# How nanobody mutations play out on phosphopantetheine adenylyltransferase

The target is phosphopantetheine adenylyltransferase, an enzyme of coenzyme A biosynthesis; the chain used here may be one domain of it. The binder is a nanobody, a single antibody domain that meets its target mainly through three loops, CDR1, CDR2 and CDR3. Every structure and every verdict on binding below was computed, not measured at the bench.

Target sequence: MKTVITYGTFDMFHIGHLKLLERAKELGDRLIVAVSSDELNKVKGKKVIIPYDQRAKIVESIKFVDMVIPEDNWEQKIKDVKDNNVDIFVMGDDWEGKFDFLKEHCEVVYLSRTKNVSTTQFKNSAESIIKLLEQMVKELE

Starting nanobody sequence: DVQLQASGGGSVQAGGSLRLSCVASQNIEDFYALGWYRQVPGSQRERVALIVRRNKFFAGSVEGRFTISRDNAKNSIYLQMNNLKPEDSAVYYCRARSSEIYWGQGTQVTVSS

Predicted complex (target, then binder):
Amino acid sequence: MKTVITYGTFDMFHIGHLKLLERAKELGDRLIVAVSSDELNKVKGKKVIIPYDQRAKIVESIKFVDMVIPEDNWEQKIKDVKDNNVDIFVMGDDWEGKFDFLKEHCEVVYLSRTKNVSTTQFKNSAESIIKLLEQMVKELE
Amino acid sequence: DVQLQASGGGSVQAGGSLRLSCVASQNIEDFYALGWYRQVPGSQRERVALIVRRNKFFAGSVEGRFTISRDNAKNSIYLQMNNLKPEDSAVYYCRARSSEIYWGQGTQVTVSS
């Protein structure tokens, strides 16, 4: 059994996130996703629209995701890899080279994106956001 | 112990092709990651190509020119290098990974203008 891990904020979940998770799952048997906590995003100065509990719940519900853990600080990646017996660490190629320090512990791969996906992605993301927001409003009532 | 024997290096003019081979001393299905790395003097080894499960990954500098394959029956992995450029000159190493990392001996590739 080979374990894959990936990290992200997954704010306003969209098809690009989904395709990344699917491709990450294909590299192994089990996919762990670390979702950035609200505290970590605040420390980084990153504005996040959807709270952690909801972002994590959405990611946990994805067919390809086997486990969700919080990302509470930038430094936890080596510990997470060791504690979960991770075989493959995956990020999008925006991060190319940035996590190469993990190569001592597991395989590190960066996933490229297909051209022109962003246009289709914007339309799908807007529809997904609308549906998600409608559901969140219902749950708050 | 796992031994990897790399071969197929040599000299070629720019635009040419070479095929590297790496034979493992045990069943290569036991490894979850198989790949080729290269090193020029004074630099760290860089990953050129990788197989993980059914997926193949390439360094940007070689994408579209290099292919990687495996032959489980021969316990071998291959690197087909097409349209070679002088910057591809390096010592090439095969690598296999299971619970541990195993390296082959290097094979020199030299591409002249």

Numbering runs sequentially along each chain, not by an antibody scheme.

The site on the target mixes greasy and charged surface. L27, I88, V109 and L111 offer hydrophobic patches. D29, D87 and E107 bring negative charge, while K2 and K103 bring positive charge. In the starting model, the binder's CDR1 placed Y32 against target residues K2, D87, I88 and E107, with A33 also on E107. From CDR2, V52 covered L27 and I88, N55 touched L27, F57 sat on L27, V109 and L111, and R53 paired with D29. From CDR3, R95 and R97 both formed salt bridges with E107, as did the framework residue R47, which also hydrogen-bonded to the backbone of V108.

Each round mutates the best design so far, called the reference, and compares the result with it. Where the model could not place a mutant with confidence, its new contacts cannot be read, and only the lost ones can be discussed.

## 1. Y32F + F57I

This pair changed CDR1 and CDR2 together, and the mutant was predicted to bind far worse. The reference stayed as it was. Y32 had rested on the target's K2, D87, I88 and E107, and F57 on its L27, V109 and L111; neither replacement could be placed confidently. Y32F only removes a hydroxyl, whereas F57I gives up an aromatic ring over a hydrophobic patch, which may have cost more. The pair alone cannot settle it.

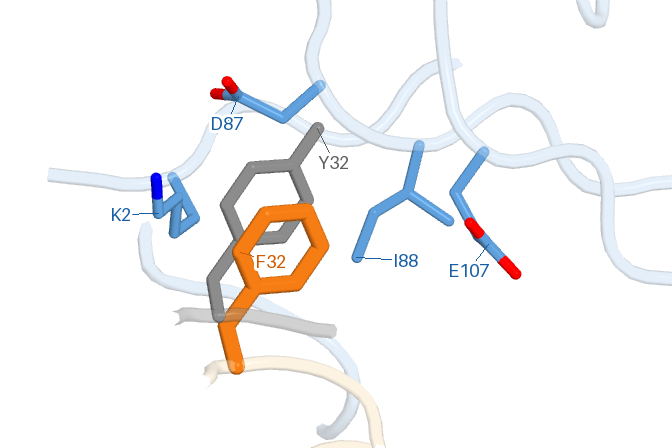
Y32F with target residues K2, D87, I88 and E107; the old side chain is gray, the new one orange and the target's residues blue. Throughout, dashed lines are the polar contacts of just the one model drawn; the text follows the consensus of the predictions, so the two can differ.

## 2. Y32D + R97N

Here an acid entered CDR1 and a neutral side chain replaced an arginine in CDR3. The modelled interface deteriorated badly, and the reference was kept. R97 had packed on the target's C106 and E107 and formed a salt bridge with E107, while Y32 had covered K2, D87, I88 and E107. Both mutations shift charge the unhelpful way near E107, one by adding a negative group and the other by removing a positive one, a likely reason for the loss. Their shares cannot be separated.

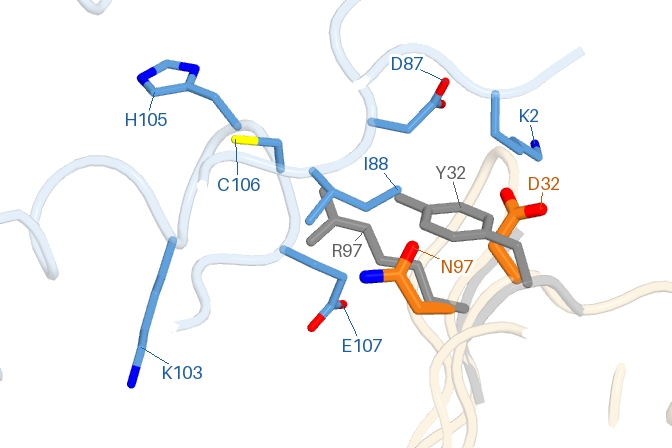
Y32D and R97N laid onto the earlier design's pose, with target residues K2, D87, K103 and E107 among those drawn.

## 3. R53P + F57W

Both mutations fell in CDR2, and together they were predicted to destabilize the complex severely. The reference did not change. R53 had packed on the target's L27 and G28 and paired its charge with D29; proline has no charge to offer D29, which probably hurt. Tryptophan at 57 stays aromatic but is bulkier than phenylalanine, and whether the patch formed by L27, V109 and L111 could take it is unclear from this pair.

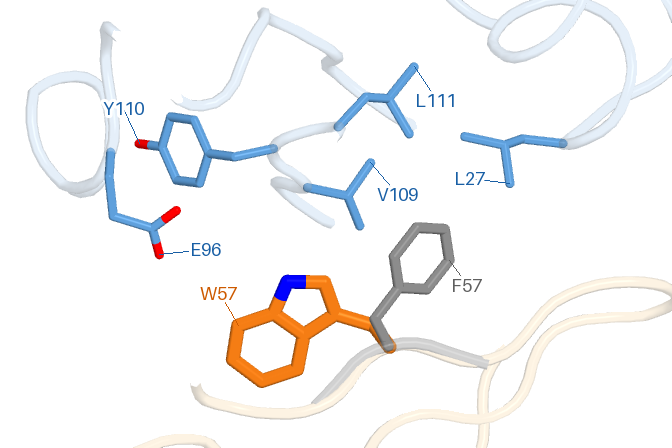
F57W laid onto the earlier design's pose, with target residues L27, V109, Y110 and L111 among those drawn.

## 4. Y32F + S99N

The CDR1 change from round 1 returned, now beside a polar swap in CDR3. This double mutant was predicted to bind better, and it became the new reference. F32 kept its packing on the target's K2, D87 and E107, though contact with I88 dropped out. S99 had made no steady contact, while N99 formed a hydrogen bond to the target's K2. That added polar contact may explain the gain, but the two mutations were never tested apart. The result also shows that Y32F can be tolerated, which shifts suspicion for round 1 toward F57I.

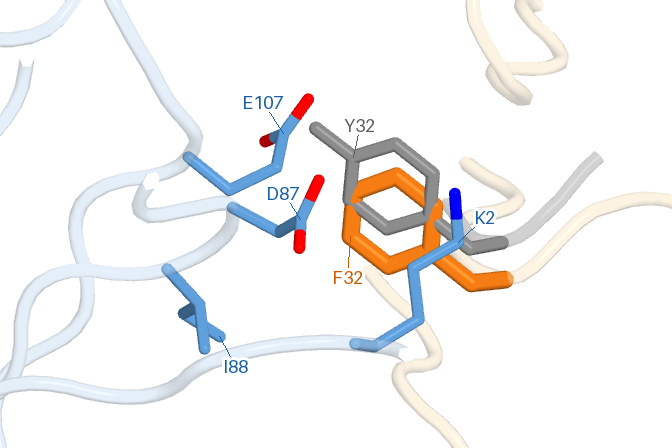
Y32F with target residues K2, D87, I88 and E107.

## 5. R53L + R95P

Two arginines were replaced, one in CDR2 and one in CDR3, and the mutant was predicted to bind far worse. The round 4 design remained the reference. R53 had paired with the target's D29, and R95 with its E107. Neither leucine nor proline carries a charge, so losing both salt bridges is a plausible cause, although the pair does not say which loss mattered more.

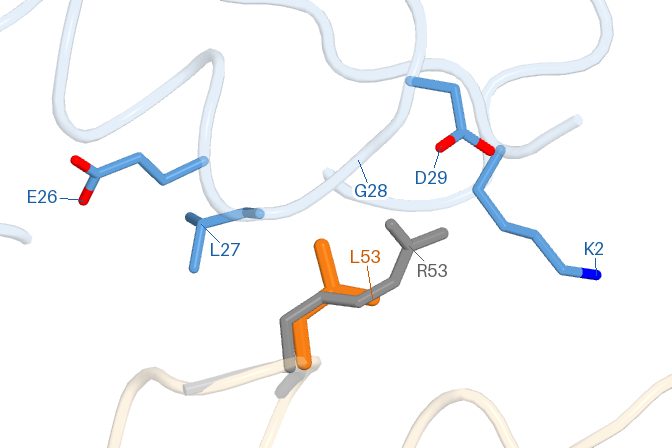
R53L laid onto the earlier design's pose, with target residues L27, G28 and D29 among those drawn.

## 6. R97G + S98D

These neighbours in CDR3 changed together, and the complex was predicted to be strongly destabilized. The reference stayed put. R97 had packed on the target's C106 and E107 and bridged to E107; glycine has no side chain with which to do either. S98 had only grazed K2. An aspartate there might have been expected to attract that lysine, but any such benefit did not rescue the pair.

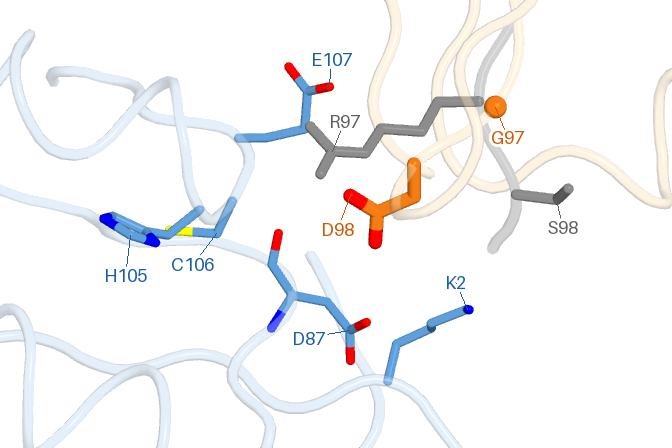
R97G and S98D laid onto the earlier design's pose, with target residues K2, C106 and E107 among those drawn.

## 7. R97S + S98D

Serine now took the place of R97, again with aspartate next door. The modelled interface deteriorated as heavily as such changes had before, and the reference was unchanged. Serine is small and uncharged, so it could not replace the arginine's salt bridge to the target's E107, which is the likeliest reason. S98D was present in both this round and the last, so its own effect remains unknown.

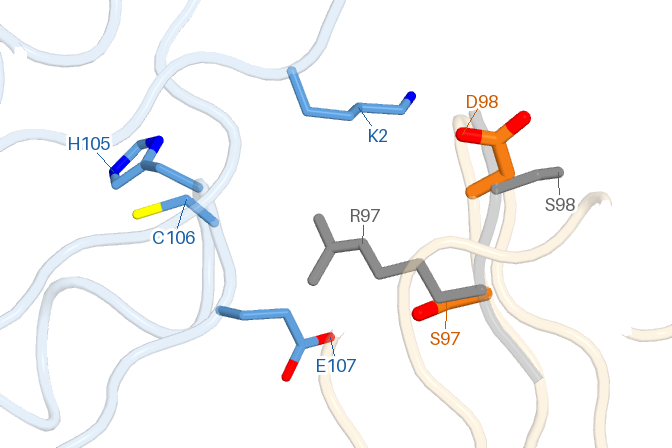
R97S and S98D laid onto the earlier design's pose, with target residues K2, H105, C106 and E107.

## 8. R95P

This single mutation in CDR3 was predicted to bind far worse, leaving the reference in place. With nothing else altered, the loss belongs to position 95. R95's one listed contact was its salt bridge with the target's E107, and proline cannot form it. Proline also restricts the backbone, so the missing charge may be only part of the explanation.

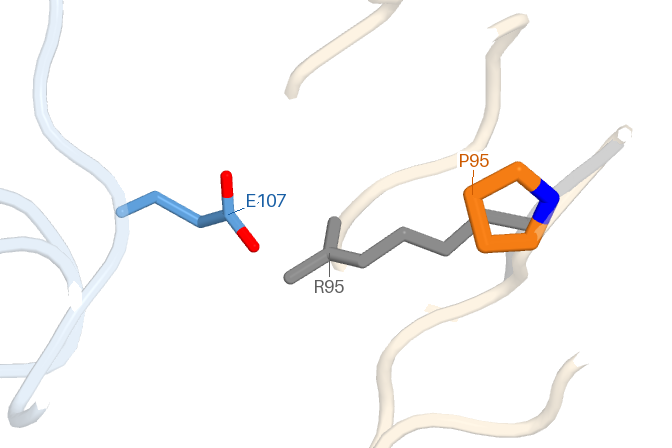
R95P laid onto the earlier design's pose, with target residue E107.

## 9. R53G

Another single mutation, this time in CDR2, was predicted to destabilize the complex by a wide margin. The reference held. R53 had packed on the target's L27 and G28 and formed a salt bridge with D29. Glycine removes the whole side chain, and with it both the packing and the charge. This round ties a large predicted loss to position 53 alone, which rounds 3 and 5 could not do.

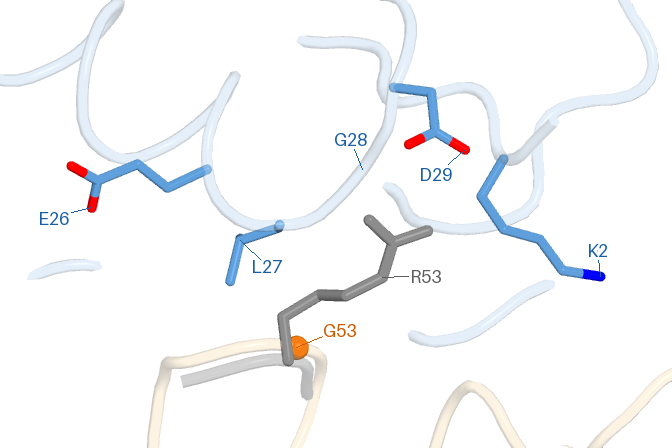
R53G laid onto the earlier design's pose, with target residues L27, G28 and D29 among those drawn.

## 10. F57K + R97K

Lysine was introduced in both CDR2 and CDR3, and the modelled interface became far worse. The reference was retained. F57 had covered the hydrophobic L27, V109 and L111 of the target, a poor setting for a charged lysine, and this is the more obvious problem. R97K keeps a positive charge near the target's E107, yet the paired test cannot show whether it was harmless.

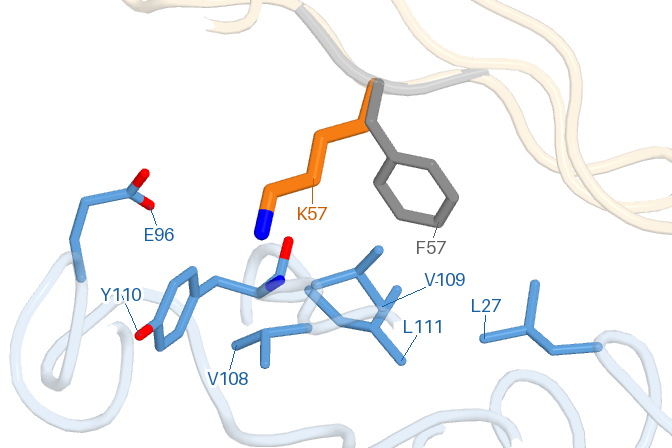
F57K laid onto the earlier design's pose, with target residues L27, V109 and L111 among those drawn.

## 11. V52I

This mutation added a single methylene group in CDR2. It was predicted to bind better, and the resulting design became the reference. In the previous reference, V52 had packed on the target's L27 alone; I52 reached both L27 and I88. Slightly more hydrophobic surface against two hydrophobic target residues is a reasonable explanation, and since nothing else changed, the gain can be credited to this position.

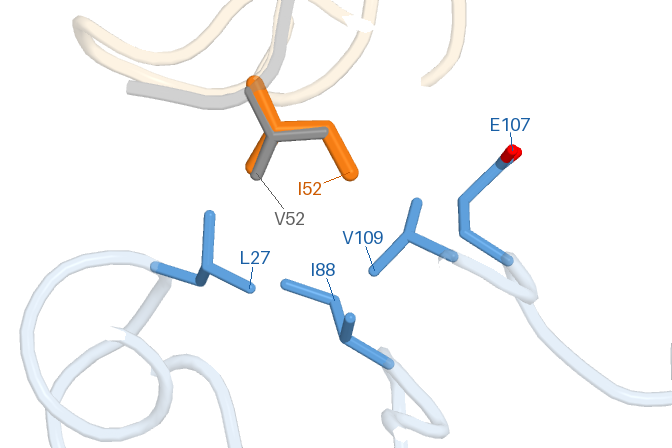
V52I with target residues L27, I88, E107 and V109.

## 12. R97L

Leucine replaced the CDR3 arginine with no companion mutation, and the complex was predicted to be far less stable. The V52I design stayed as the reference. R97 had packed on the target's C106 and E107 while bridging to E107. Leucine keeps some bulk but has no charge, which suggests that filling the space is not enough beside this glutamate.

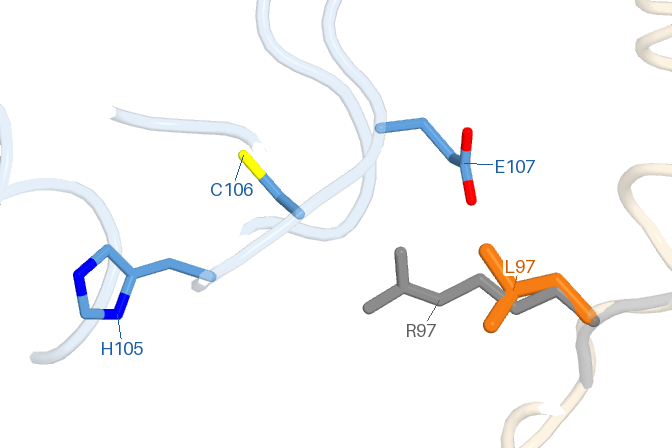
R97L laid onto the earlier design's pose, with target residues H105, C106 and E107.

## 13. L50D + N55L

Two CDR2 positions changed, one gaining an acid and the other a hydrophobic chain. The mutant was predicted to bind far worse, and the reference was kept. L50 had made only slight contact with the target's E107 and V109, and N55 had packed on L27. An aspartate at 50 brings negative charge toward E107, a probable source of trouble. Leucine at 55 looks compatible with L27 on paper, but its effect is hidden by its partner.

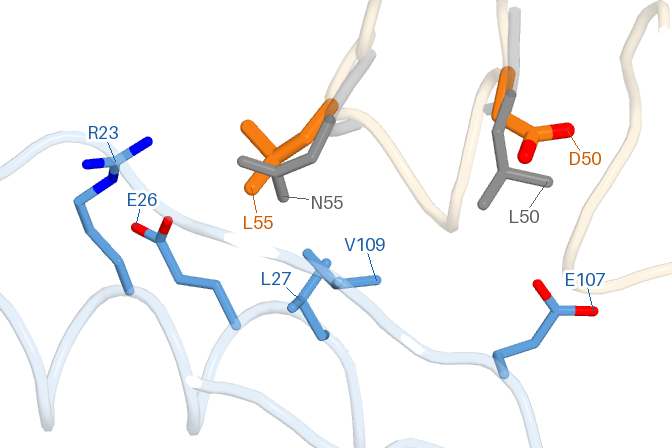
L50D and N55L, with target residues L27, E107 and V109 among those drawn.

## 14. R95F + R97K

Both CDR3 arginines were altered, and the modelled interface deteriorated greatly, so the reference did not move. This time some contacts could be read. K97 still packed on the target's E107 and kept a salt bridge with it, but lost touch with C106. F95 made only a faint contact with E107 where R95 had formed a salt bridge, and the binder's unmutated A33 no longer packed on that residue. The missing charge at 95 probably contributed; a retained charge at 97 did not make up for it.

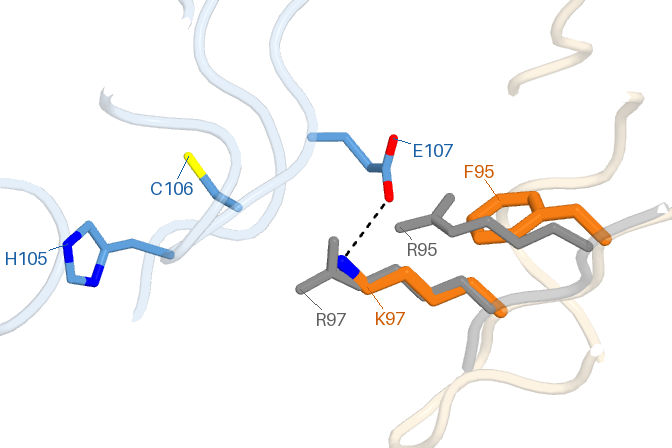
R95F and R97K with target residues H105, C106 and E107.

## 15. N55D + R95L

An acid went into CDR2 and a leucine into CDR3, with a large predicted loss of binding. The reference was again kept. N55 had packed on the target's L27, and R95 had bridged to its E107. Leucine cannot supply the positive charge that E107 had been paired with, the simplest explanation available. What N55D did on its own stays open.

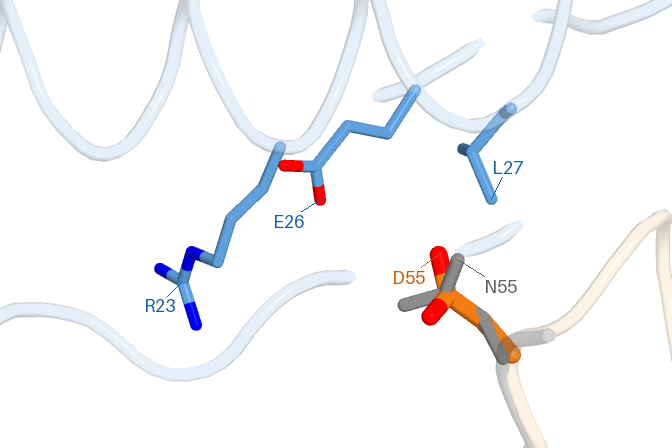
N55D laid onto the earlier design's pose, with target residues R23, E26 and L27.

## 16. F32M + I52L

These mutations exchanged one hydrophobic side chain for another in CDR1 and CDR2. Even so, the complex was predicted to be much less stable, and the reference survived. F32 had packed on the target's K2, D87, I88 and E107, and I52 on its L27 and I88. Methionine lacks the aromatic ring, while leucine has isoleucine's size but a different shape. Either difference could matter, and greasiness alone was evidently not sufficient.

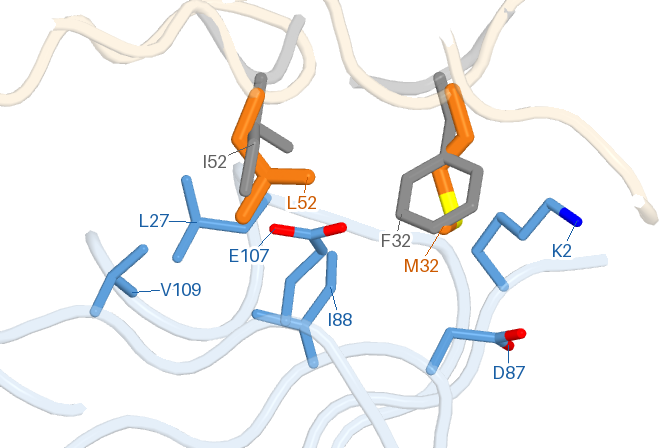
F32M and I52L laid onto the earlier design's pose, with target residues K2, L27, I88 and E107 among those drawn.

## 17. I28L + N55S

One conservative swap in CDR1 was joined by a smaller polar residue in CDR2. The pair was predicted to bind better and became the reference. The contacts do not explain why: position 28 had no steady contact with the target before or after, and S55 touched L27 more lightly than N55 had. The benefit may be indirect, and neither mutation can claim it.

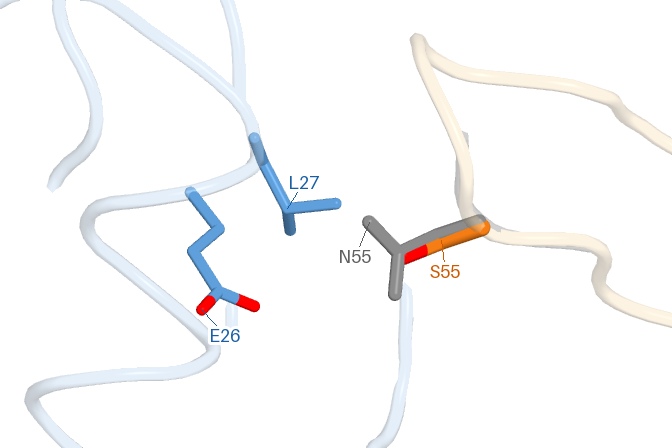
N55S with target residues E26 and L27.

## The final design

The design from round 17 is the overall best. It carries I28L, Y32F, V52I, N55S and S99N, and is predicted to bind far better than the starting nanobody, with a confidently modelled interface.

Final nanobody sequence: DVQLQASGGGSVQAGGSLRLSCVASQNLEDFFALGWYRQVPGSQRERVALIIRRSKFFAGSVEGRFTISRDNAKNSIYLQMNNLKPEDSAVYYCRARSNEIYWGQGTQVTVSS

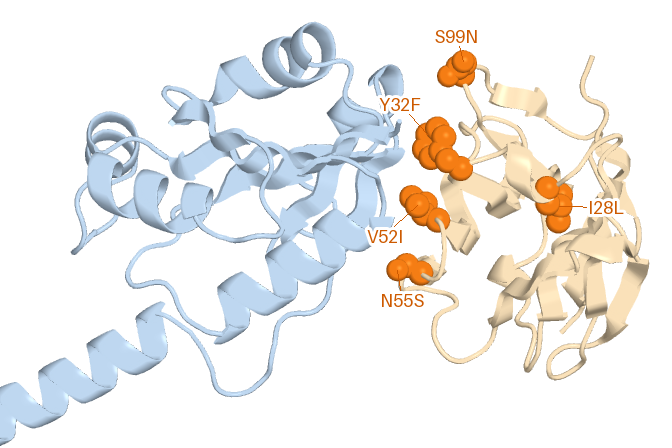
The whole final complex, with the target pale blue, the binder pale orange and the side chains that differ from the start shown as orange spheres.

## What this target wants from a binder

The predictions favor positive charge around the target's E107. In the final model, the binder's R47, R95 and R97 all form salt bridges with it. Replacing R95 with proline or R97 with leucine was enough by itself for a large predicted loss. Lysine at 97 appeared only in losing pairs, so arginine is the safer choice, though lysine was not tested alone.

Near the target's D29, the predictions favor arginine at binder position 53. Glycine alone cost a great deal there, and proline and leucine also failed in company.

The hydrophobic surface calls for fitted shapes. Isoleucine at 52 suits the target's L27 and I88. Phenylalanine at 57 is best left over L27, V109 and L111: isoleucine, tryptophan and lysine all came with large losses, though always alongside another mutation. At 32, an aromatic ring looks preferable, as phenylalanine took part in a gain while aspartate and methionine appeared only in losing pairs.

At the edge, asparagine at 99 can hydrogen-bond to the target's K2, and serine at 55 is acceptable despite its light contact. What to avoid, on these predictions, is stripping charge from the arginines facing E107 and D29. Adding acids near E107 also looks risky, though that rests on paired mutations.